# Fitting a minibinder to a Ner winged helix-turn-helix domain

The starting design was a 91-residue minibinder, set with a loop and two helices against a Ner winged helix-turn-helix DNA-binding domain-containing protein from Alphaproteobacteria.

Target sequence: MIDDKRHARIKSALSLKRISLSDIARSLAVTPSTVSIVSRGFRRSRRVEQAIADALGQRPEEIWPDRYRSGSADHHKETAMPAP

Starting binder: SPGEADEPTIDELADILRRVLAARAEAGEEGRRARDEDIRVVREAMAAFLERQIRRMGAREAYRRYRERFESSPEERRIFEEAFREGLRRA

Computed backbone of the complex, before any changes:
């Protein structure tokens, strides 16, 4: 089970704004399942992730800190991803 | 079609399905529900993919071309058959 609780929170937050994952899919010309797959973390897509974030009025790193931890926040900690 | 570049490929869907099926569900009803929901989401994406292929090349060719990607286990095969049936109904 990947990010199921976060996905549920995303859907709930969108619902409060009266936006569905299908609405986002329509705006991107993709299937609703593709948006759900990205939201759950099975697949990464900057374009889809940004569309979700825009709908919520948030930055992607606020929604998925673990997906953007090293490269998106510019707030890199010394315990970043292991080096070779 | 617009947005198709953002759609998963069949190889990606097969990989995701294998990962979902291999994942150890957390104990209890919540864990089982979460795993079942993940399977449902992947199956729906597979159905959407197969619907598009059925429209492009016909049902017989789409089935023949893509079924082998999901024959690693009886469960993968069953899920493919369900997705194909749904894609066919939609096409």
């Amino acid at each position: 089970m990947i990010d199921d609780k976060r996905h549920a929170r995303i859907k709930s937050a969108l619902s409060l704004k009266r936006i569905s994952l299908s609405d986002i899919a329509r705006s991107l010309a993709v299937t609703p399942s593709t948006v759900s797959i990205v939201s759950r973390g099975f697949r990464r897509s900057r374009r889809v992730e940004q569309a979700i974030a825009d709908a919520l009025g948030q930055r992607p790193e606020e929604i998925w800190p673990d997906r953007y931890r090293s490269g998106s926040a510019d707030h890199h900690k010394e315990t970043a991803m292991p080096a070779p | 079609s617009p947005g198709e570049a953002d759609e998963p490929t069949i190889d990606e869907l097969a990989d995701i399905l294998r990962r979902v099926l291999a994942a150890r569900a957390e104990a209890g009803e919540e864990g089982r529900r979460a795993r079942d929901e993940d399977i449902r989401v992947v199956r729906e994406a597979m159905a959407a993919f197969l619907e598009r292929q059925i429209r492009r090349m016909g049902a017989r060719e789409a089935y023949r071309r893509y079924r082998e990607r999901f024959e690693s286990s009886p469960e993968e095969r069953r899920i493919f058959e369900e997705a194909f049936r749904e894609g066919l109904r939609r096409a």

In the binder's N-terminal loop, Asp6, Glu7 and Pro8 lay against the target's Val30, Thr31, Thr34, Arg43 and Arg47. The first helix paired Glu12 with target Arg43, while its Ile16, Arg19 and Val20 gathered around target Phe42. The second helix brought Glu37 and Asp38 to target Arg40, Val41 to target Ser36, and Ala48 to target Thr31.

Every structure and outcome here was computed, and no binding was measured. Each variant mutated the incumbent, the best binder so far, and was compared with it.

## 1. E4A+R19Y

E4A+R19Y scored far below the starting design, and the model could not place it reliably on the target. The binder's Glu4 had made no lasting contact, whereas Arg19 had hydrogen-bonded to the backbone of target Phe42. A rigid tyrosine ring may fit poorly where a flexible arginine did, although the mutations were not tested separately.

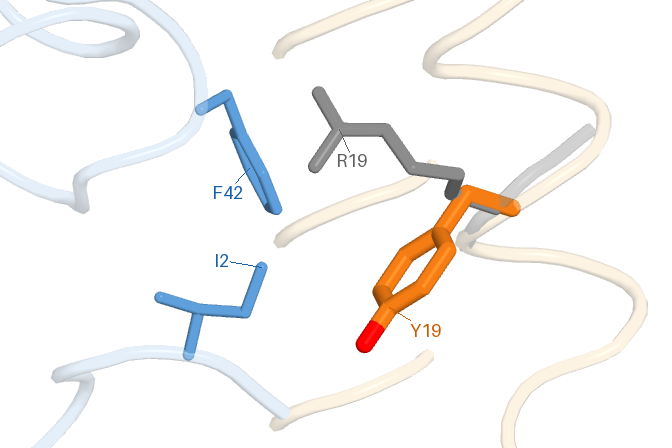
R19Y near target Ile2 and Phe42, overlaid on the earlier pose, with the old side chain gray, the new one orange and target residues blue. In every panel, a dashed line is a polar contact in that particular model; a bond that most other predictions lack is treated as absent in the text.

## 2. I16W

Predicted affinity was lower with I16W. Ile16, on the binder's first helix, had rested against target Phe42, and with tryptophan no dependable pose emerged. Both side chains are hydrophobic, so the likelier difficulty was fitting a broad indole into space that had suited isoleucine.

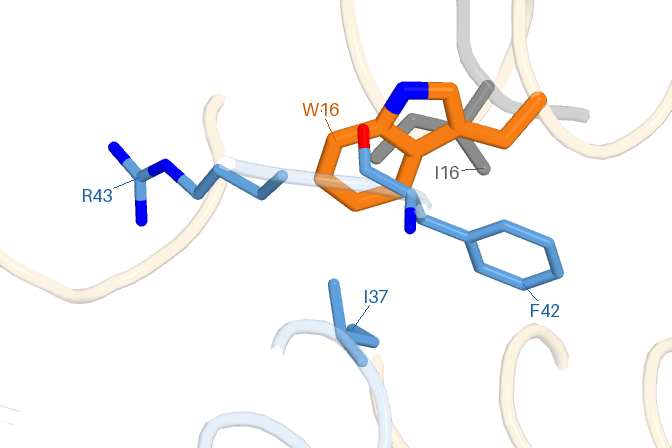
I16W with target Ile37, Phe42 and Arg43.

## 3. E12R+I16Y

E12R+I16Y was a much poorer predicted binder, with an uncertain placement. It replaced the acid paired with target Arg43 by another positive charge, and again set a large ring where the binder's Ile16 had met target Phe42. Repulsion, crowding or both could have been responsible.

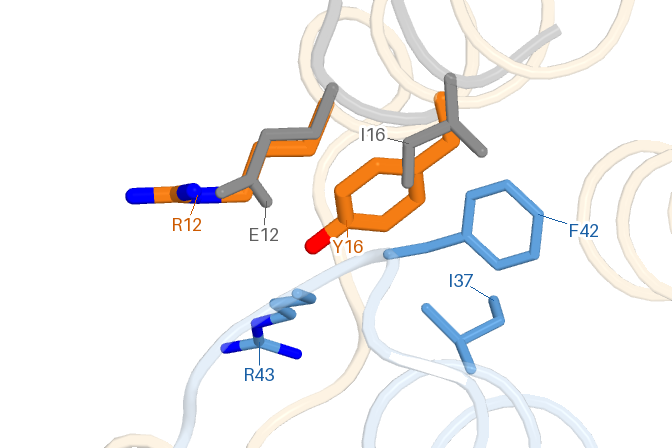
I16Y and E12R with target Ile37, Phe42 and Arg43.

## 4. E7Q+E44Q

Together, E7Q+E44Q were expected to hurt binding, and the variant had no settled pose. The binder's Glu7 had lain against target Val30 and hydrogen-bonded to Thr31, Thr34 and Arg43, while its Glu44 had only grazed target Ser33. Glutamine keeps glutamate's shape but loses the charge and trades an acceptor for a donor. Which position mattered was unclear.

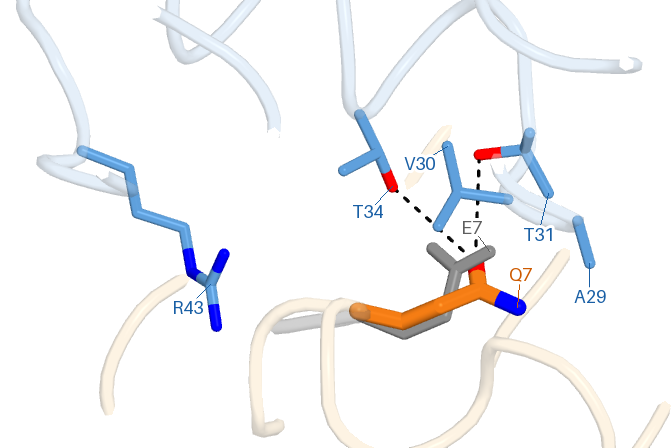
E7Q with target Ala29, Val30, Thr31, Thr34 and Arg43.

## 5. R19K+E37L

R19K+E37L left predicted affinity about unchanged. The binder's Lys19 lost the hydrogen bond to the backbone of target Phe42, and Leu37 merely brushed target Arg40 where glutamate had formed a salt bridge. Elsewhere, binder Arg35 gained contact with target Ile2 and a salt bridge to target Asp4. Either the lost bonds were worth little or the gains offset them. The starting design remained the incumbent.

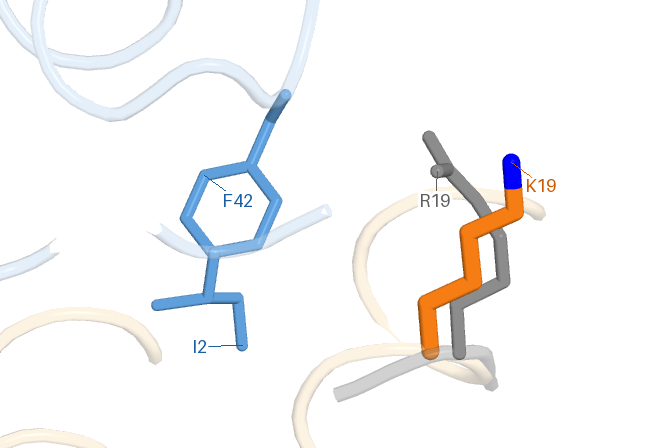
R19K with target Ile2 and Phe42.

## 6. V20I+A48G

V20I+A48G scored below the incumbent. The binder's Ile20 met target Phe42 just as valine had, but Gly48 gave up alanine's contact with target Thr31. A new contact between binder Asp6 and target Val48 was not enough to compensate. Glycine removes a methyl group and tends to loosen a helix, making it the more plausible cause, though this pair could not prove it.

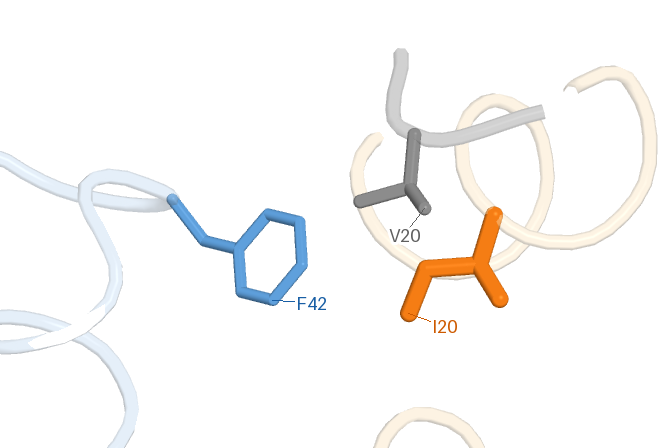
V20I with target Phe42.

## 7. E12M

The single mutation E12M gave a poorer predicted binder. Methionine still lay against target Arg43, but the salt bridge was gone, as was binder Glu7's backbone hydrogen bond to the same arginine. This suggested that the acid at position 12 did more than fill space, perhaps holding Arg43 where the binder's loop could reach it.

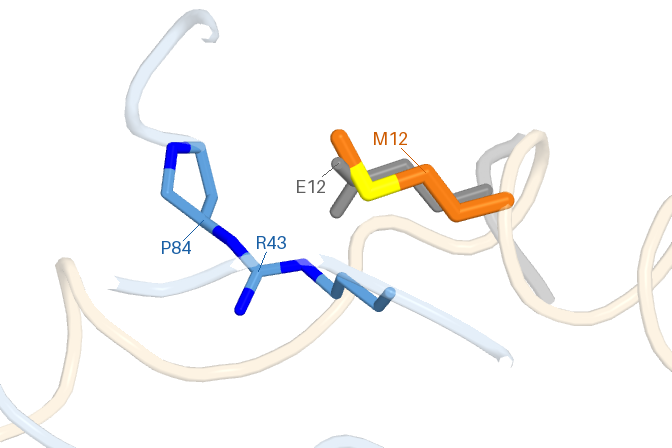
E12M with target Arg43 and Pro84.

## 8. P8A

Predicted affinity fell sharply with P8A, and the model no longer settled on a binding arrangement. The binder's Pro8 had nestled against target Thr34 and Arg43. Alanine offers less surface and lacks the ring that restrains the backbone, so it may have both weakened that contact and loosened the neighboring loop.

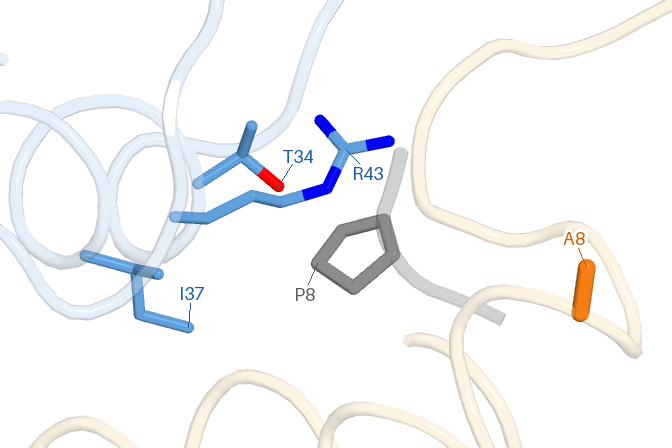
P8A with target Thr34, Ile37 and Arg43, overlaid on the earlier pose.

## 9. E12W+A45L

E12W+A45L scored far below the incumbent and could not be positioned with confidence. Tryptophan removed the binder's salt bridge to target Arg43. On the second helix, leucine added bulk where Ala45 had lightly touched target Ser33 and Ile37. A light touch need not mean spare room, but the lost acid could also explain the result.

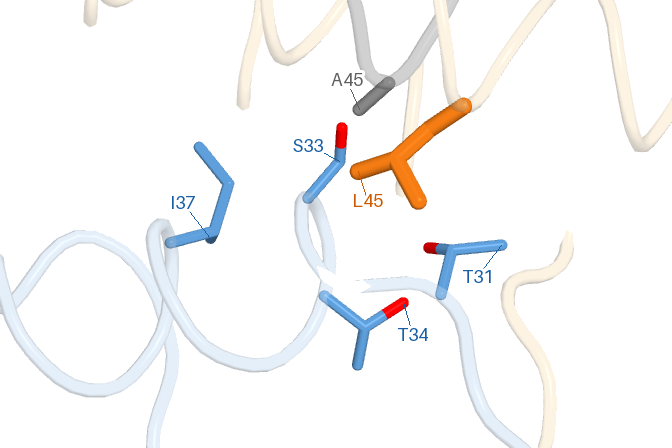
A45L with target Thr31, Ser33, Thr34 and Ile37.

## 10. P8N

P8N was expected to hurt binding badly, and its pose was unresolved. Asparagine put a polar amide where the binder's proline had fitted against target Thr34 and Arg43. That it fared as poorly as alanine pointed to a need for proline's particular shape or rigidity.

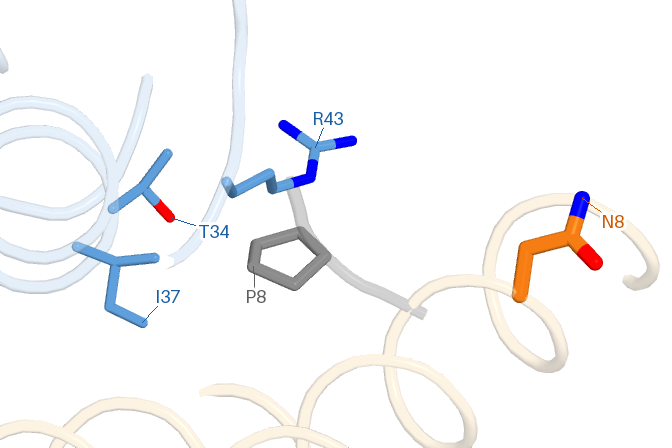
P8N with target Thr34, Ile37 and Arg43, overlaid on the earlier pose.

## 11. P2K+E12L

With P2K+E12L, predicted affinity was much lower, and no trustworthy pose appeared. The binder's Pro2 had only skimmed target Ala29, whereas leucine at position 12 could not replace the charge pairing with target Arg43. That loss echoed E12M, though the added lysine may have contributed.

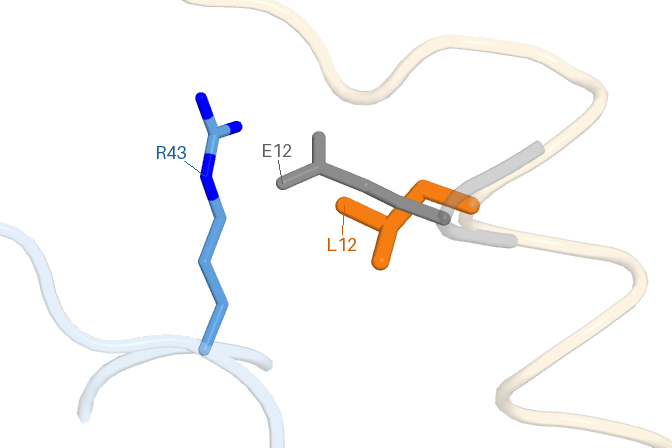
E12L with target Arg43.

## 12. A5N+E7Q

A5N+E7Q scored about level with the incumbent and did not replace it. The binder's Asn5 grazed target Arg43, as alanine had. Gln7 kept the contact with target Val30 and the backbone hydrogen bond to Arg43, but lost the bonds to Thr31 and Thr34.

Possibly in compensation, binder Arg35 again engaged target Ile2 and Asp4, and binder Asp38 no longer sat close to the like charge of Asp4. Glutamine was thus tolerable at position 7 in this pairing, so E7Q alone could not be blamed for variant 4.

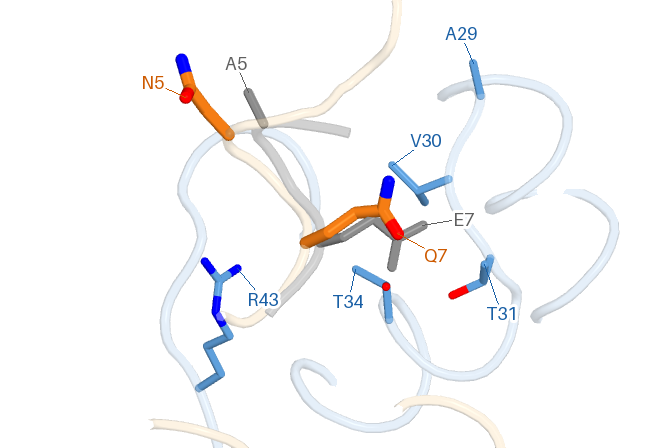
E7Q and A5N with target Ala29, Val30, Thr31, Thr34 and Arg43.

## 13. E44D+S72R

E44D+S72R scored above the starting design and became the incumbent. Where the binder's Glu44 had hardly reached target Ser33, Asp44 sat against it and formed a hydrogen bond. The shorter side chain plausibly placed its carboxylate better for the serine. Binder position 72 made no persistent target contact before or after, so the contacts pointed to E44D, without isolating its effect.

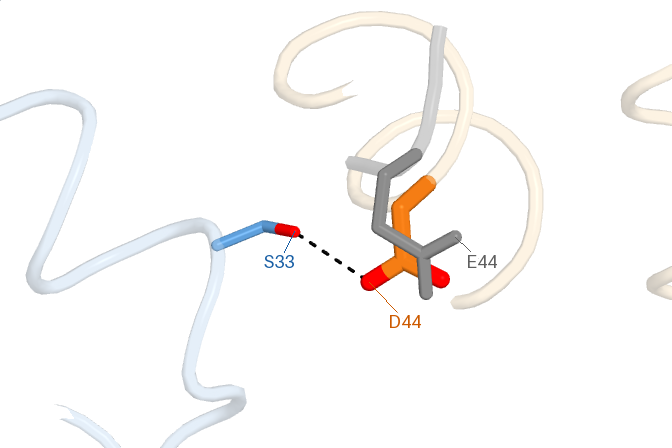
E44D with target Ser33.

## 14. A5E

Adding A5E raised predicted affinity, and the mutation was kept. The binder's Glu5 only brushed target Arg43, much like alanine. Binder Arg35 picked up its contacts with target Ile2 and Asp4, but these had also appeared in variants that made no headway. An extra acid near target Arg43 and Arg47 may have helped through longer-range attraction, since direct contacts did not clearly explain the gain.

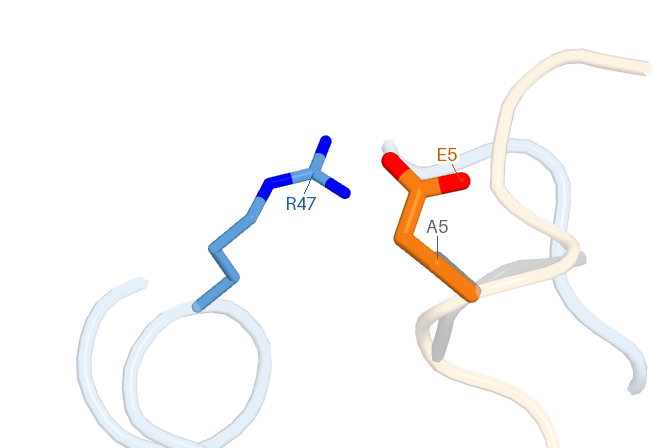
A5E with target Arg47.

## 15. E5D+E12F

E5D+E12F was a far poorer predicted binder than the new incumbent. The binder's Asp5 kept the charge and faint contact of Glu5. Phe12 lay against target Arg43 without the salt bridge, and binder Arg19 lost its hydrogen bond to target Phe42. An aromatic ring can interact favorably with arginine, but here it appeared to be no substitute for an acid.

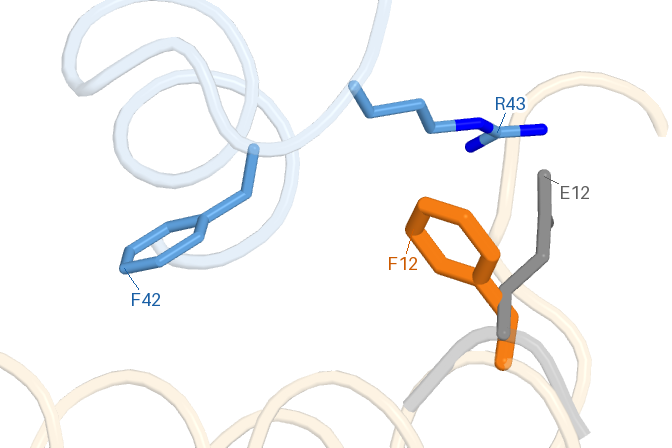
E12F with target Phe42 and Arg43.

## 16. E5Q+E12I

E5Q+E12I scored far below the incumbent, with no reliable placement. Both mutations removed a negative charge from the binder near target Arg43, one from a glancing contact and one from the salt bridge. Their shares could not be separated, but the result fitted the earlier replacements of Glu12.

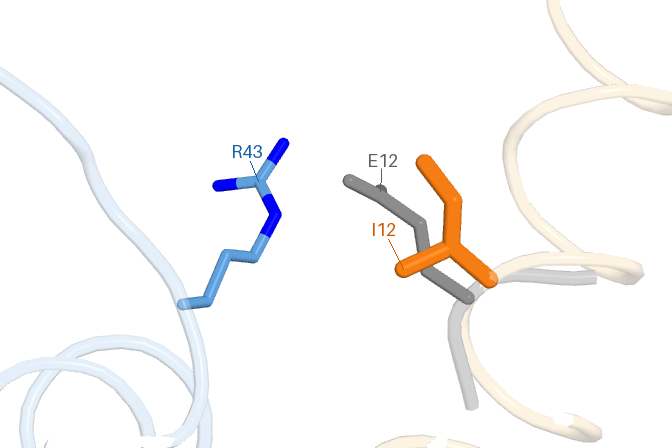
E12I with target Arg43, overlaid on the earlier pose.

## 17. D15R+V20I

D15R+V20I gave a better predicted binder, and both mutations were carried forward. The binder's Ile20 kept the contact with target Phe42, while position 15 had no stable target contact as either residue. Binder Val41 gained contact with target Arg40, and binder Arg19 lost its hydrogen bond to Phe42, which evidently was not essential.

Isoleucine's extra carbon may have improved the fit, or Arg15 may have acted indirectly. V20I had also been part of variant 6, so its own contribution remained uncertain.

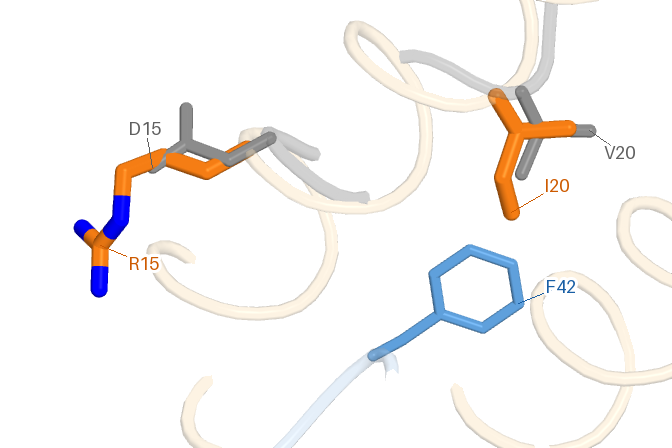
V20I and D15R with target Phe42.

## 18. A45T

A45T was expected to hurt binding severely. The binder's Ala45 had lightly touched target Ser33 and Ile37, whereas threonine hydrogen-bonded to Ser33 and pressed against Ile37. Despite those gains, binder Val41 lost its backbone hydrogen bond to Ser33. Threonine is branched and less comfortable in helices, and its bulk may have disturbed a close fit, as leucine's may have in variant 9.

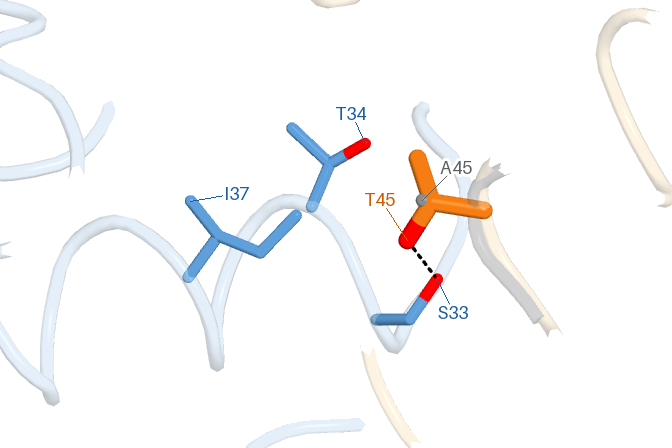
A45T with target Ser33, Thr34 and Ile37.

## What this target wants from a binder

The best design was variant 17, carrying A5E+D15R+V20I+E44D+S72R. It scored far above the starting design, and its interface was modelled with confidence.

Final binder: SPGEEDEPTIDELARILRRILAARAEAGEEGRRARDEDIRVVRDAMAAFLERQIRRMGAREAYRRYRERFERSPEERRIFEEAFREGLRRA

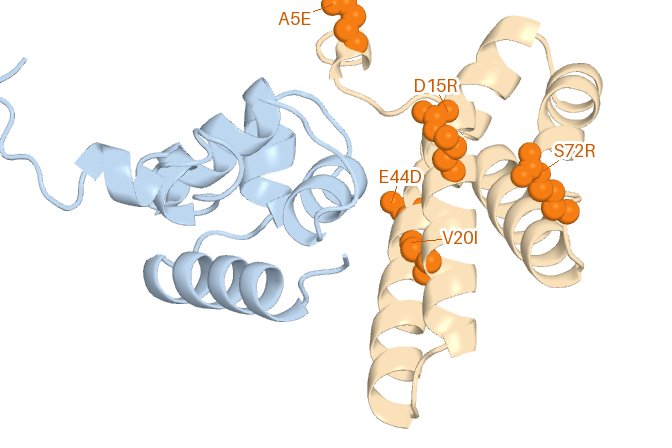
The final complex, with the target pale blue, the binder pale orange and side chains that differ from the start as orange spheres.

The predictions favored an acidic binder surface around target Arg43 and Arg47. Every variant that replaced the binder's Glu12 scored lower, and Pro8 tolerated neither substitute. Glu5 was expected to help, while Asp6 paired with target Arg47. Glu7 supplied hydrogen bonds to target Thr31 and Thr34, although glutamine was acceptable in one pairing.

Around target Phe42, the favored binder side chains were medium-sized and aliphatic, with isoleucine at 16 and 20, flanked by Arg19. On the second helix, Arg35 paired with target Asp4 and Asp38 with target Arg40, though neither position was mutated. Along the target's Thr31 to Ile37 stretch, the best design used compact residues: Val41, Asp44 as a hydrogen-bond partner for target Ser33, and alanine at 45 and 48.

The predictions argued against removing the binder's acid at 12 or proline at 8, placing large rings at 16, or enlarging position 45, even to gain hydrogen bonds. Tyrosine at 19 and glycine at 48 also looked unfavorable, though each was seen only alongside another mutation.